Side-chain changes in a minibinder against RuvC

The starting design is a helical minibinder of 78 residues, for which modelling finds no reliable placement on its target. That target is the crossover junction endodeoxyribonuclease RuvC from the Terrabacteria group.

Target sequence: MLVLGIDPGIAITGFGLVQVSQAGDLSAISFGVIDSTAVRTTSSRLVYLYDHLLELISQYQPTQSAVERLFFQRNIKTVMQVGEARGVIQLCLEQAHIPFAEYTPNEVKQAVTAYGNADKKQVQEMVRILLQLESAPTPDDAADALAIALCHINMLNFKRSLPAEDA

Starting binder: MSLTELAAKAHREPNNQAVFQAFVAKLQETDKSQIEEIKRLLKKAQKEAAKAGGDFQAHYVALLMIRFMRRRIRKLKQ

The two are predicted to dock like this:
């Protein structure tokens, strides 16, 4: 199973690809950012995001995806810009028939560190250990995207640990 | 505190972040002679994770303990 985690942003979108073996082993296949900071207009940044996300999906063919959910703790402009980026991301995933799950920042932190109040450094260290990396993943947006993918994997395992409800 | 005592306390006190972090740190200090101890703790964590009516925090702690212990066993067998 290959999971694509996405940390949405208009100028910088983080991505992380985590493979789960049949034995349950985790490995980072690829991670990084889609960086459109040099692109002049918001509309062109959305096209840049679309094109690069399609390339990632075509190259790696993930079977599951997870995206961080919007929180209204920021100013209106920031929330709207992230919303535009999330719209493009959802379009790409839907066109590719990839299942899409959403998680809050606290859910992601809790899934990776067991605690929703964990700081960024704690999250990055747990991501490093779980994915067998020699150093903490960089940049921060890529580390966050890997954590989002790990959160989704945890939630899938949580469902497997529950008794069958209707069987 | 021993690895076994830390694991038991982490299950009893799932809201105690320091205990969980101490368990993870202690686990990284283990050697090959402790593989059977880690396997017993792994079985206990699997039972804790399978409790359907349990505390959500207790469930998350158990799932992460399982992941860290499986990774540690794999590393020790190399």
């Amino acid at each position: 199973m290959l999971v694509l985690g996405i940390d949405p942003g208009i100028a910088i979108t983080g991505f992380g690809l985590v493979q789960v073996s049949q034995a349950g082993d985790l490995s980072a296949i690829s991670f990084g950012v889609i960086d459109s900071t040099a692109v002049r207009t918001t509309s062109s940044r959305l096209v840049y995001l679309y094109d690069h996300l399609l390339e990632l999906i075509s190259q790696y063919q993930p079977t599951q995806s997870a995206v961080e959910r919007l929180f209204f703790q920021r100013n209106i402009k920031t929330v709207m810009q992230v919303g535009e980026a999330r719209g493009v991301i959802q379009l790409c995933l839907e066109q590719a028939h990839i299942p899409f799950a959403e998680y809050t920042p606290n859910e992601v932190k809790q899934a990776v560190t067991a605690y929703g109040n964990a700081d960024k450094k704690q999250v990055q260290e747990m991501v490093r250990i779980l994915l067998q990396l020699e150093s903490a993943p960089t940049p921060d947006d890529a580390a966050d995207a890997l954590a989002i993918a790990l959160c989704h994997i945890n939630m899938l395992n949580f469902k497997r640990s529950l008794p069958a409800e209707d069987a | 505190m021993s690895l076994t005592e830390l694991a038991a306390k982490a299950h009893r006190e799932p809201n105690n972040q320091a205990v969980f972090q101490a368990f993870v740190a202690k686990l990284q200090e283990t050697d090959k002679s402790q593989i059977e101890e880690i396997k017993r703790l792994l079985k206990k964590a699997q039972k804790e994770a399978a409790k359907a009516g349990g505390d959500f925090q207790a469930h998350y702690v158990a799932l992460l303990m399982i992941r860290f212990m499986r990774r540690r066993i794999r590393k020790l067998k190399q």

All structures and binding outcomes described here are computed rather than measured. Each mutant is made from the best design so far, called the template, and compared with it. Mutations are always in the binder, and residues numbered above 78 always belong to the target.

The first mutant, Gln57→Val/Arg67→Trp, makes two polar positions on binder helix 4 hydrophobic. Predicted affinity decreases. Neither design docks reliably, so no contact can explain the loss.

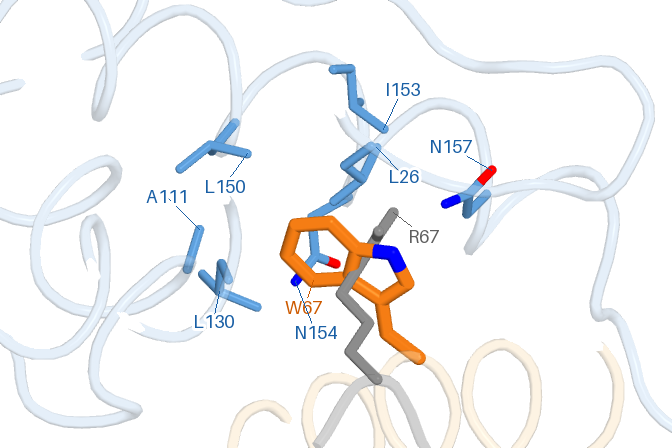
Arg67→Trp near target Leu26, Leu130 and Asn154, with the old side chain gray, the new one orange and target residues blue. Each close-up shows one of several predicted models, with close polar atoms joined by dashes; some don't hold up in repeat predictions, and the text doesn't count them.

His59→Gln/Arg67→Gln places two neutral amides on the same helix. Predicted affinity is essentially unchanged, and the binder's placement remains uncertain.

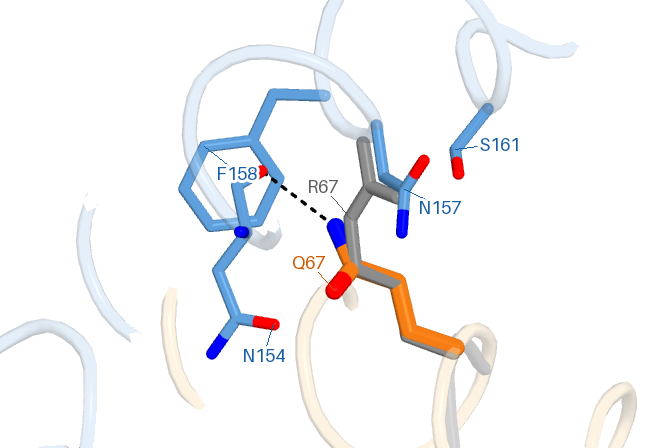
Arg67→Gln near target Asn154, Asn157 and Phe158, with the old binder laid onto the new pose.

Val61→Ile adds one carbon to a branched side chain on helix 4. The result is a decrease in predicted affinity, with no dependable structure to show why.

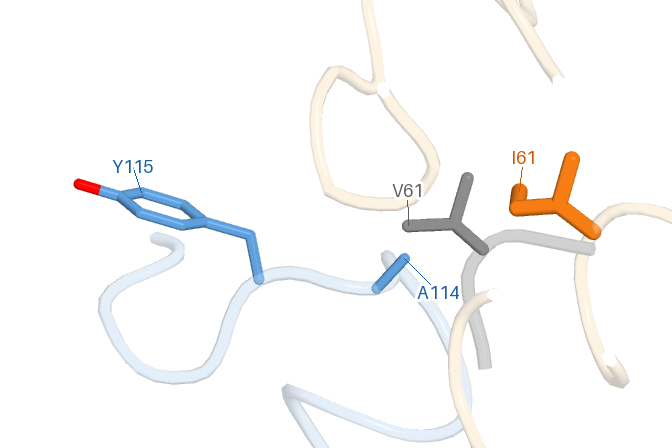
Val61→Ile beside target Ala114 and Tyr115.

Tyr60→Met/Phe68→Leu replaces two aromatic rings on helix 4 with slimmer hydrophobic chains. Predicted affinity increases greatly, and this mutant becomes the template. The binder now has a defined position, with Met60 against target Ala111, Asn154 and Phe158, and Leu68 against target Met126, Ile129 and Leu130. One or both rings may have been too bulky to let the helix settle, but the two effects cannot be separated.

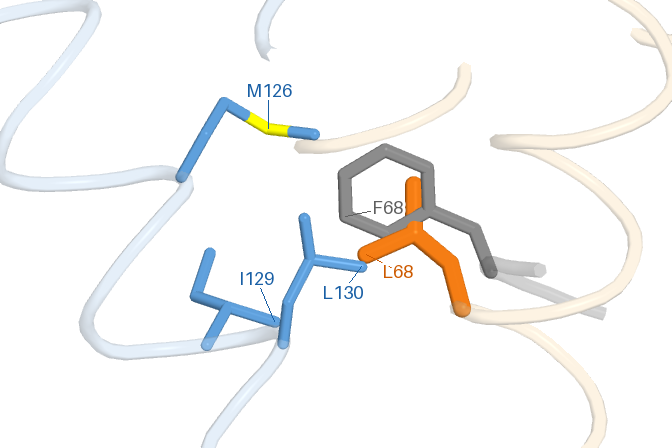
Phe68→Leu with target Met126, Ile129 and Leu130.

Phe20→Val/Leu68→Ile alters that leucine along with a helix 2 ring that rests on target Tyr115. Predicted affinity decreases sharply. Val20 makes no lasting contact, Ile68 only grazes the leucine's partners, and hydrogen bonds to target Tyr115, Asn117 and Ser161 disappear. Valine is probably too short, while isoleucine, which branches nearer the backbone than leucine, may fit the patch poorly.

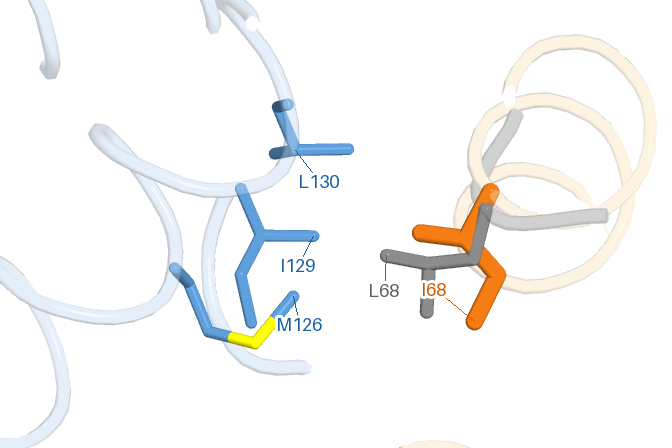
Leu68→Ile with target Met126, Ile129 and Leu130.

In Gln34→Glu/His59→Ile, the original glutamine on helix 3 has no steady target partner, whereas the histidine lies against target Phe158 and hydrogen-bonds to Ser161. A large decrease in predicted affinity follows. Glu34 also has no steady partner, and Ile59 keeps the Phe158 contact but cannot make the hydrogen bond. Position 59 is therefore the likelier cause, although contacts also shift elsewhere.

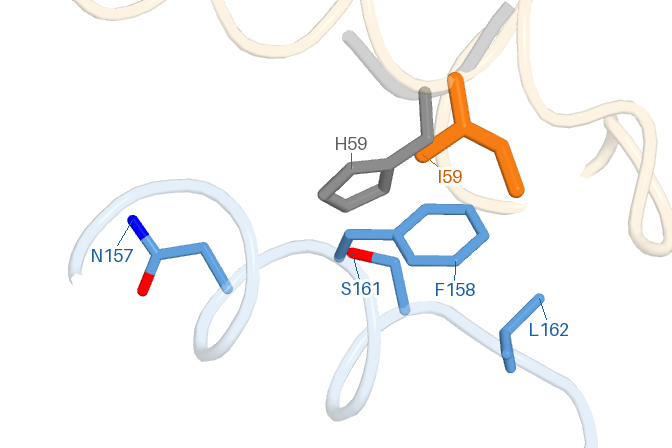
His59→Ile among target Asn157, Phe158 and Ser161.

Phe20→Glu/Arg74→Thr replaces the ring on target Tyr115 and a helix 4 arginine that forms a salt bridge with target Asp25. Predicted affinity decreases steeply, and the binder no longer docks reliably. A carboxylate is presumably a poor substitute for aromatic packing, though removing the arginine may contribute.

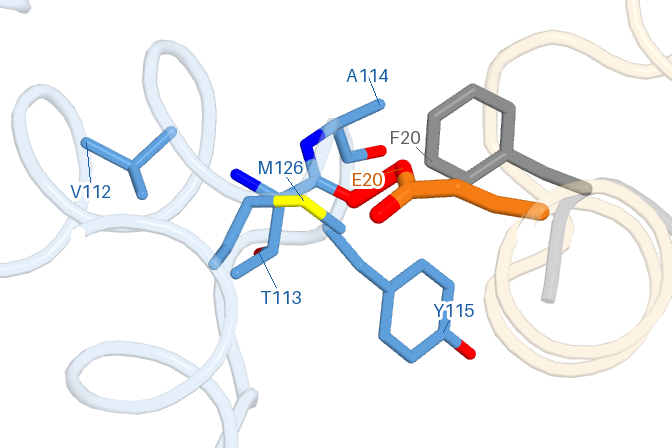
Phe20→Glu near target Ala114, Tyr115 and Met126.

Arg67→Gln is next made alone. The arginine touches target Leu26 and Leu130 and hydrogen-bonds to Asn154 and the backbone of target Gly24. Predicted affinity increases, and the mutation joins the template. Gln67 retains the contact with target Leu26 and the bond to Asn154, while binder Phe20 gains contact with Met126, and binder Arg70 with target Ala23. The shorter, neutral chain may allow a closer fit. Its earlier pairing with His59→Gln brought no gain, perhaps because that binder was not yet seated or had lost its histidine.

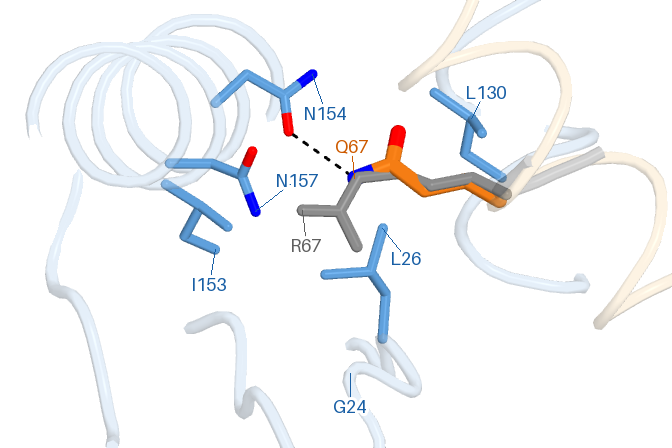
Arg67→Gln with target Gly24, Leu26, Leu130 and Asn154.

Leu64→Tyr enlarges a helix 4 residue that nestles against target Val112, Thr113 and Ala114. This single change greatly decreases predicted affinity. The tyrosine reaches Leu130 and hydrogen-bonds to Asn154 and the Ala111 backbone, but binder Pro14, Gln17 and Phe20 lose interactions with the target loop bearing Tyr115 and Asn117. The larger ring seems to gain its local bonds at the cost of disturbing another part of the interface.

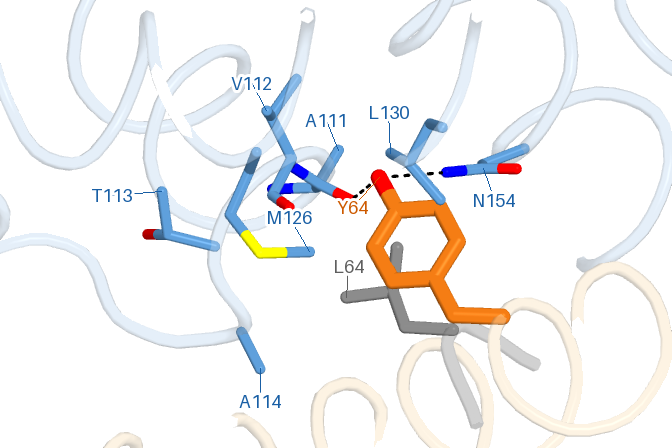
Leu64→Tyr among target Ala111, Val112, Leu130 and Asn154.

Phe56→Pro/Met60→Arg changes two helix 4 residues that share target Phe158. The phenylalanine also touches Gln110 and Met155, and the methionine touches Asn154. Predicted affinity decreases markedly. The binder shifts, leaving Pro56 without a steady partner and Arg60 against Gln110 alone. Lost hydrophobic packing around Phe158 is a plausible cause, and proline may also distort the helix.

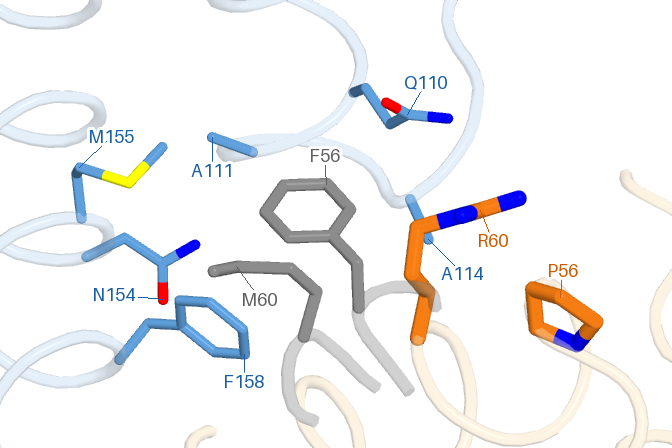
Phe56→Pro/Met60→Arg with target Gln110, Asn154, Met155 and Phe158.

Leu63→His/Gln67→Met replaces a helix 4 leucine lying on target Asn154 and Asn157, together with the glutamine bonded to Asn154. The pair produces a large decrease in predicted affinity. His63 touches only Asn157, and Met67 meets target Leu26, Leu130 and Asn154 without the hydrogen bond. The added nonpolar contact apparently fails to repay what is lost around Asn154.

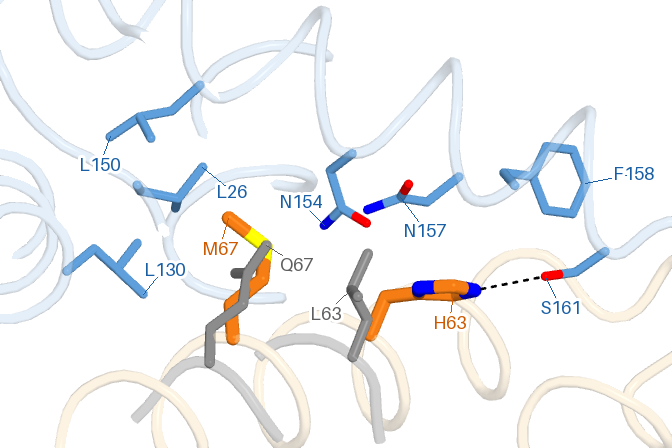
Leu63→His/Gln67→Met with target Leu26, Leu130, Asn154 and Asn157.

In Gln17→Met/Met60→Ile, the original helix 2 glutamine rests on target Tyr115 and hydrogen-bonds to Asn117, while the original methionine touches Asn154 and Phe158. Predicted affinity holds about level, and the template is kept. Met17 preserves the Tyr115 contact without the bond, and Ile60 meets Ala111, Ala114 and Asn154. Either both changes are tolerated or their effects cancel.

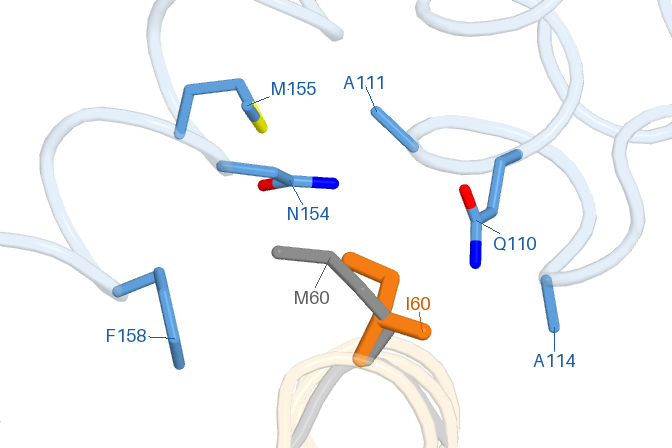
Met60→Ile with target Ala111, Ala114, Asn154 and Phe158.

Arg74→Lys keeps the positive charge on the residue paired with target Asp25. There is little change in predicted affinity, so the template stands. Lys74 has no persistent target contact, which suggests that this salt bridge contributes little.

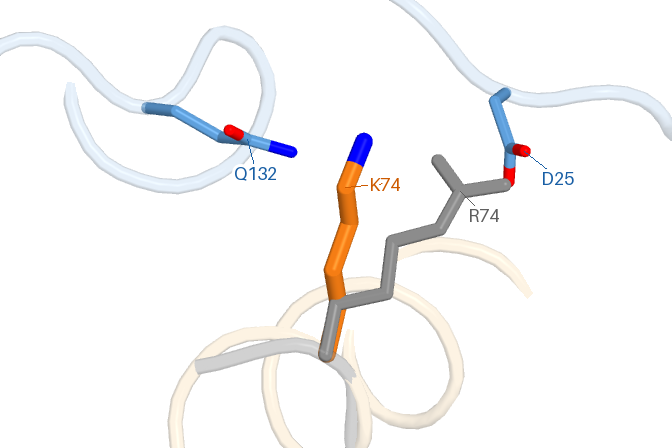
Arg74→Lys near target Asp25 and Gln132.

Phe56→Ser/Gln57→Ala removes the ring lying on target Gln110, Met155 and Phe158, and an amide that hydrogen-bonds to Gln110 and the Ala114 backbone. Predicted affinity decreases strongly. Neither new residue holds a contact, and binder His59 and Met60 also lose interactions. The small side chains probably leave this end of helix 4 unanchored.

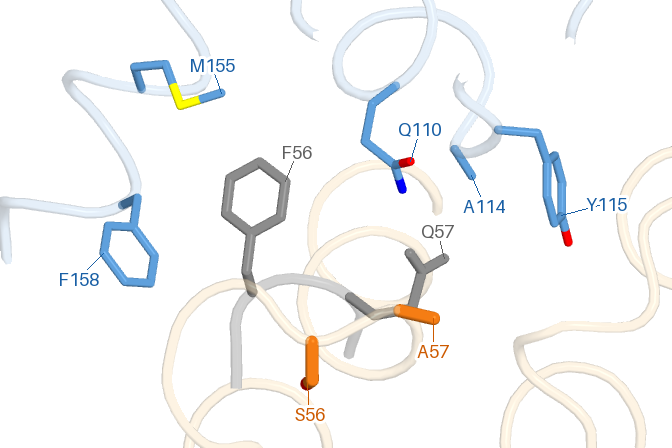
Phe56→Ser/Gln57→Ala with target Gln110, Ala114, Met155 and Phe158.

Arg71→Ala/Arg74→Trp removes two charges from helix 4. Arg71 lies along target Ile129, Leu130 and Gln132 and hydrogen-bonds to the Ile129 backbone, while Arg74 pairs with target Asp25. Predicted affinity increases, and both mutations are kept. Both new residues touch Gln132, and binder Leu64 gains contact with Leu130. Closer packing may outweigh the lost polar bonds, in keeping with the dispensable salt bridge, but neither mutation can be credited alone.

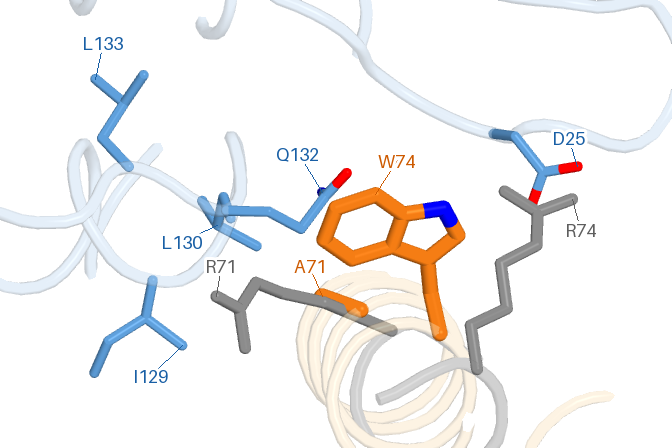
Arg71→Ala/Arg74→Trp with target Asp25, Ile129, Leu130 and Gln132.

The best design of the series is thus Tyr60→Met/Arg67→Gln/Phe68→Leu/Arg71→Ala/Arg74→Trp, with a confidently modelled interface and far higher predicted affinity than the start.

Final binder: MSLTELAAKAHREPNNQAVFQAFVAKLQETDKSQIEEIKRLLKKAQKEAAKAGGDFQAHMVALLMIQLMRARIWKLKQ

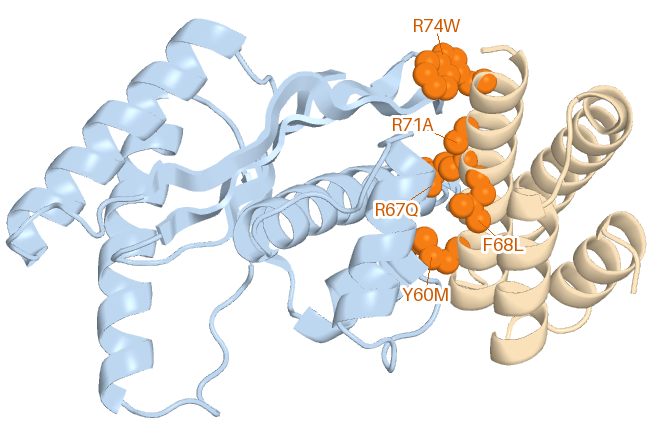
The final complex, with the target pale blue, the binder pale orange and side chains that differ from the start as orange spheres.

Against this target, the predictions favor medium-sized hydrophobic side chains along the middle of binder helix 4: leucine at 68 for the target's Met126, Ile129 and Leu130 patch, leucine at 63 and 64, and methionine or perhaps isoleucine at 60. They favor phenylalanine at 20 and 56, facing target Tyr115 and Phe158 respectively. Around this core they prefer hydrogen-bonding groups, with binder Gln57, His59 and Gln67 meeting target Gln110, Asn157 and Asn154. Near target Gln132, alanine at 71 with tryptophan at 74 is preferred to two arginines.

The predictions argue against aromatic bulk at 64 and at the 60 and 68 pair, against shortening the side chains at 20 and 56, and against charge at 20 or 60. Because most mutations come in pairs, the firmest preferences are those tested singly: leucine over tyrosine at 64, and glutamine over arginine at 67.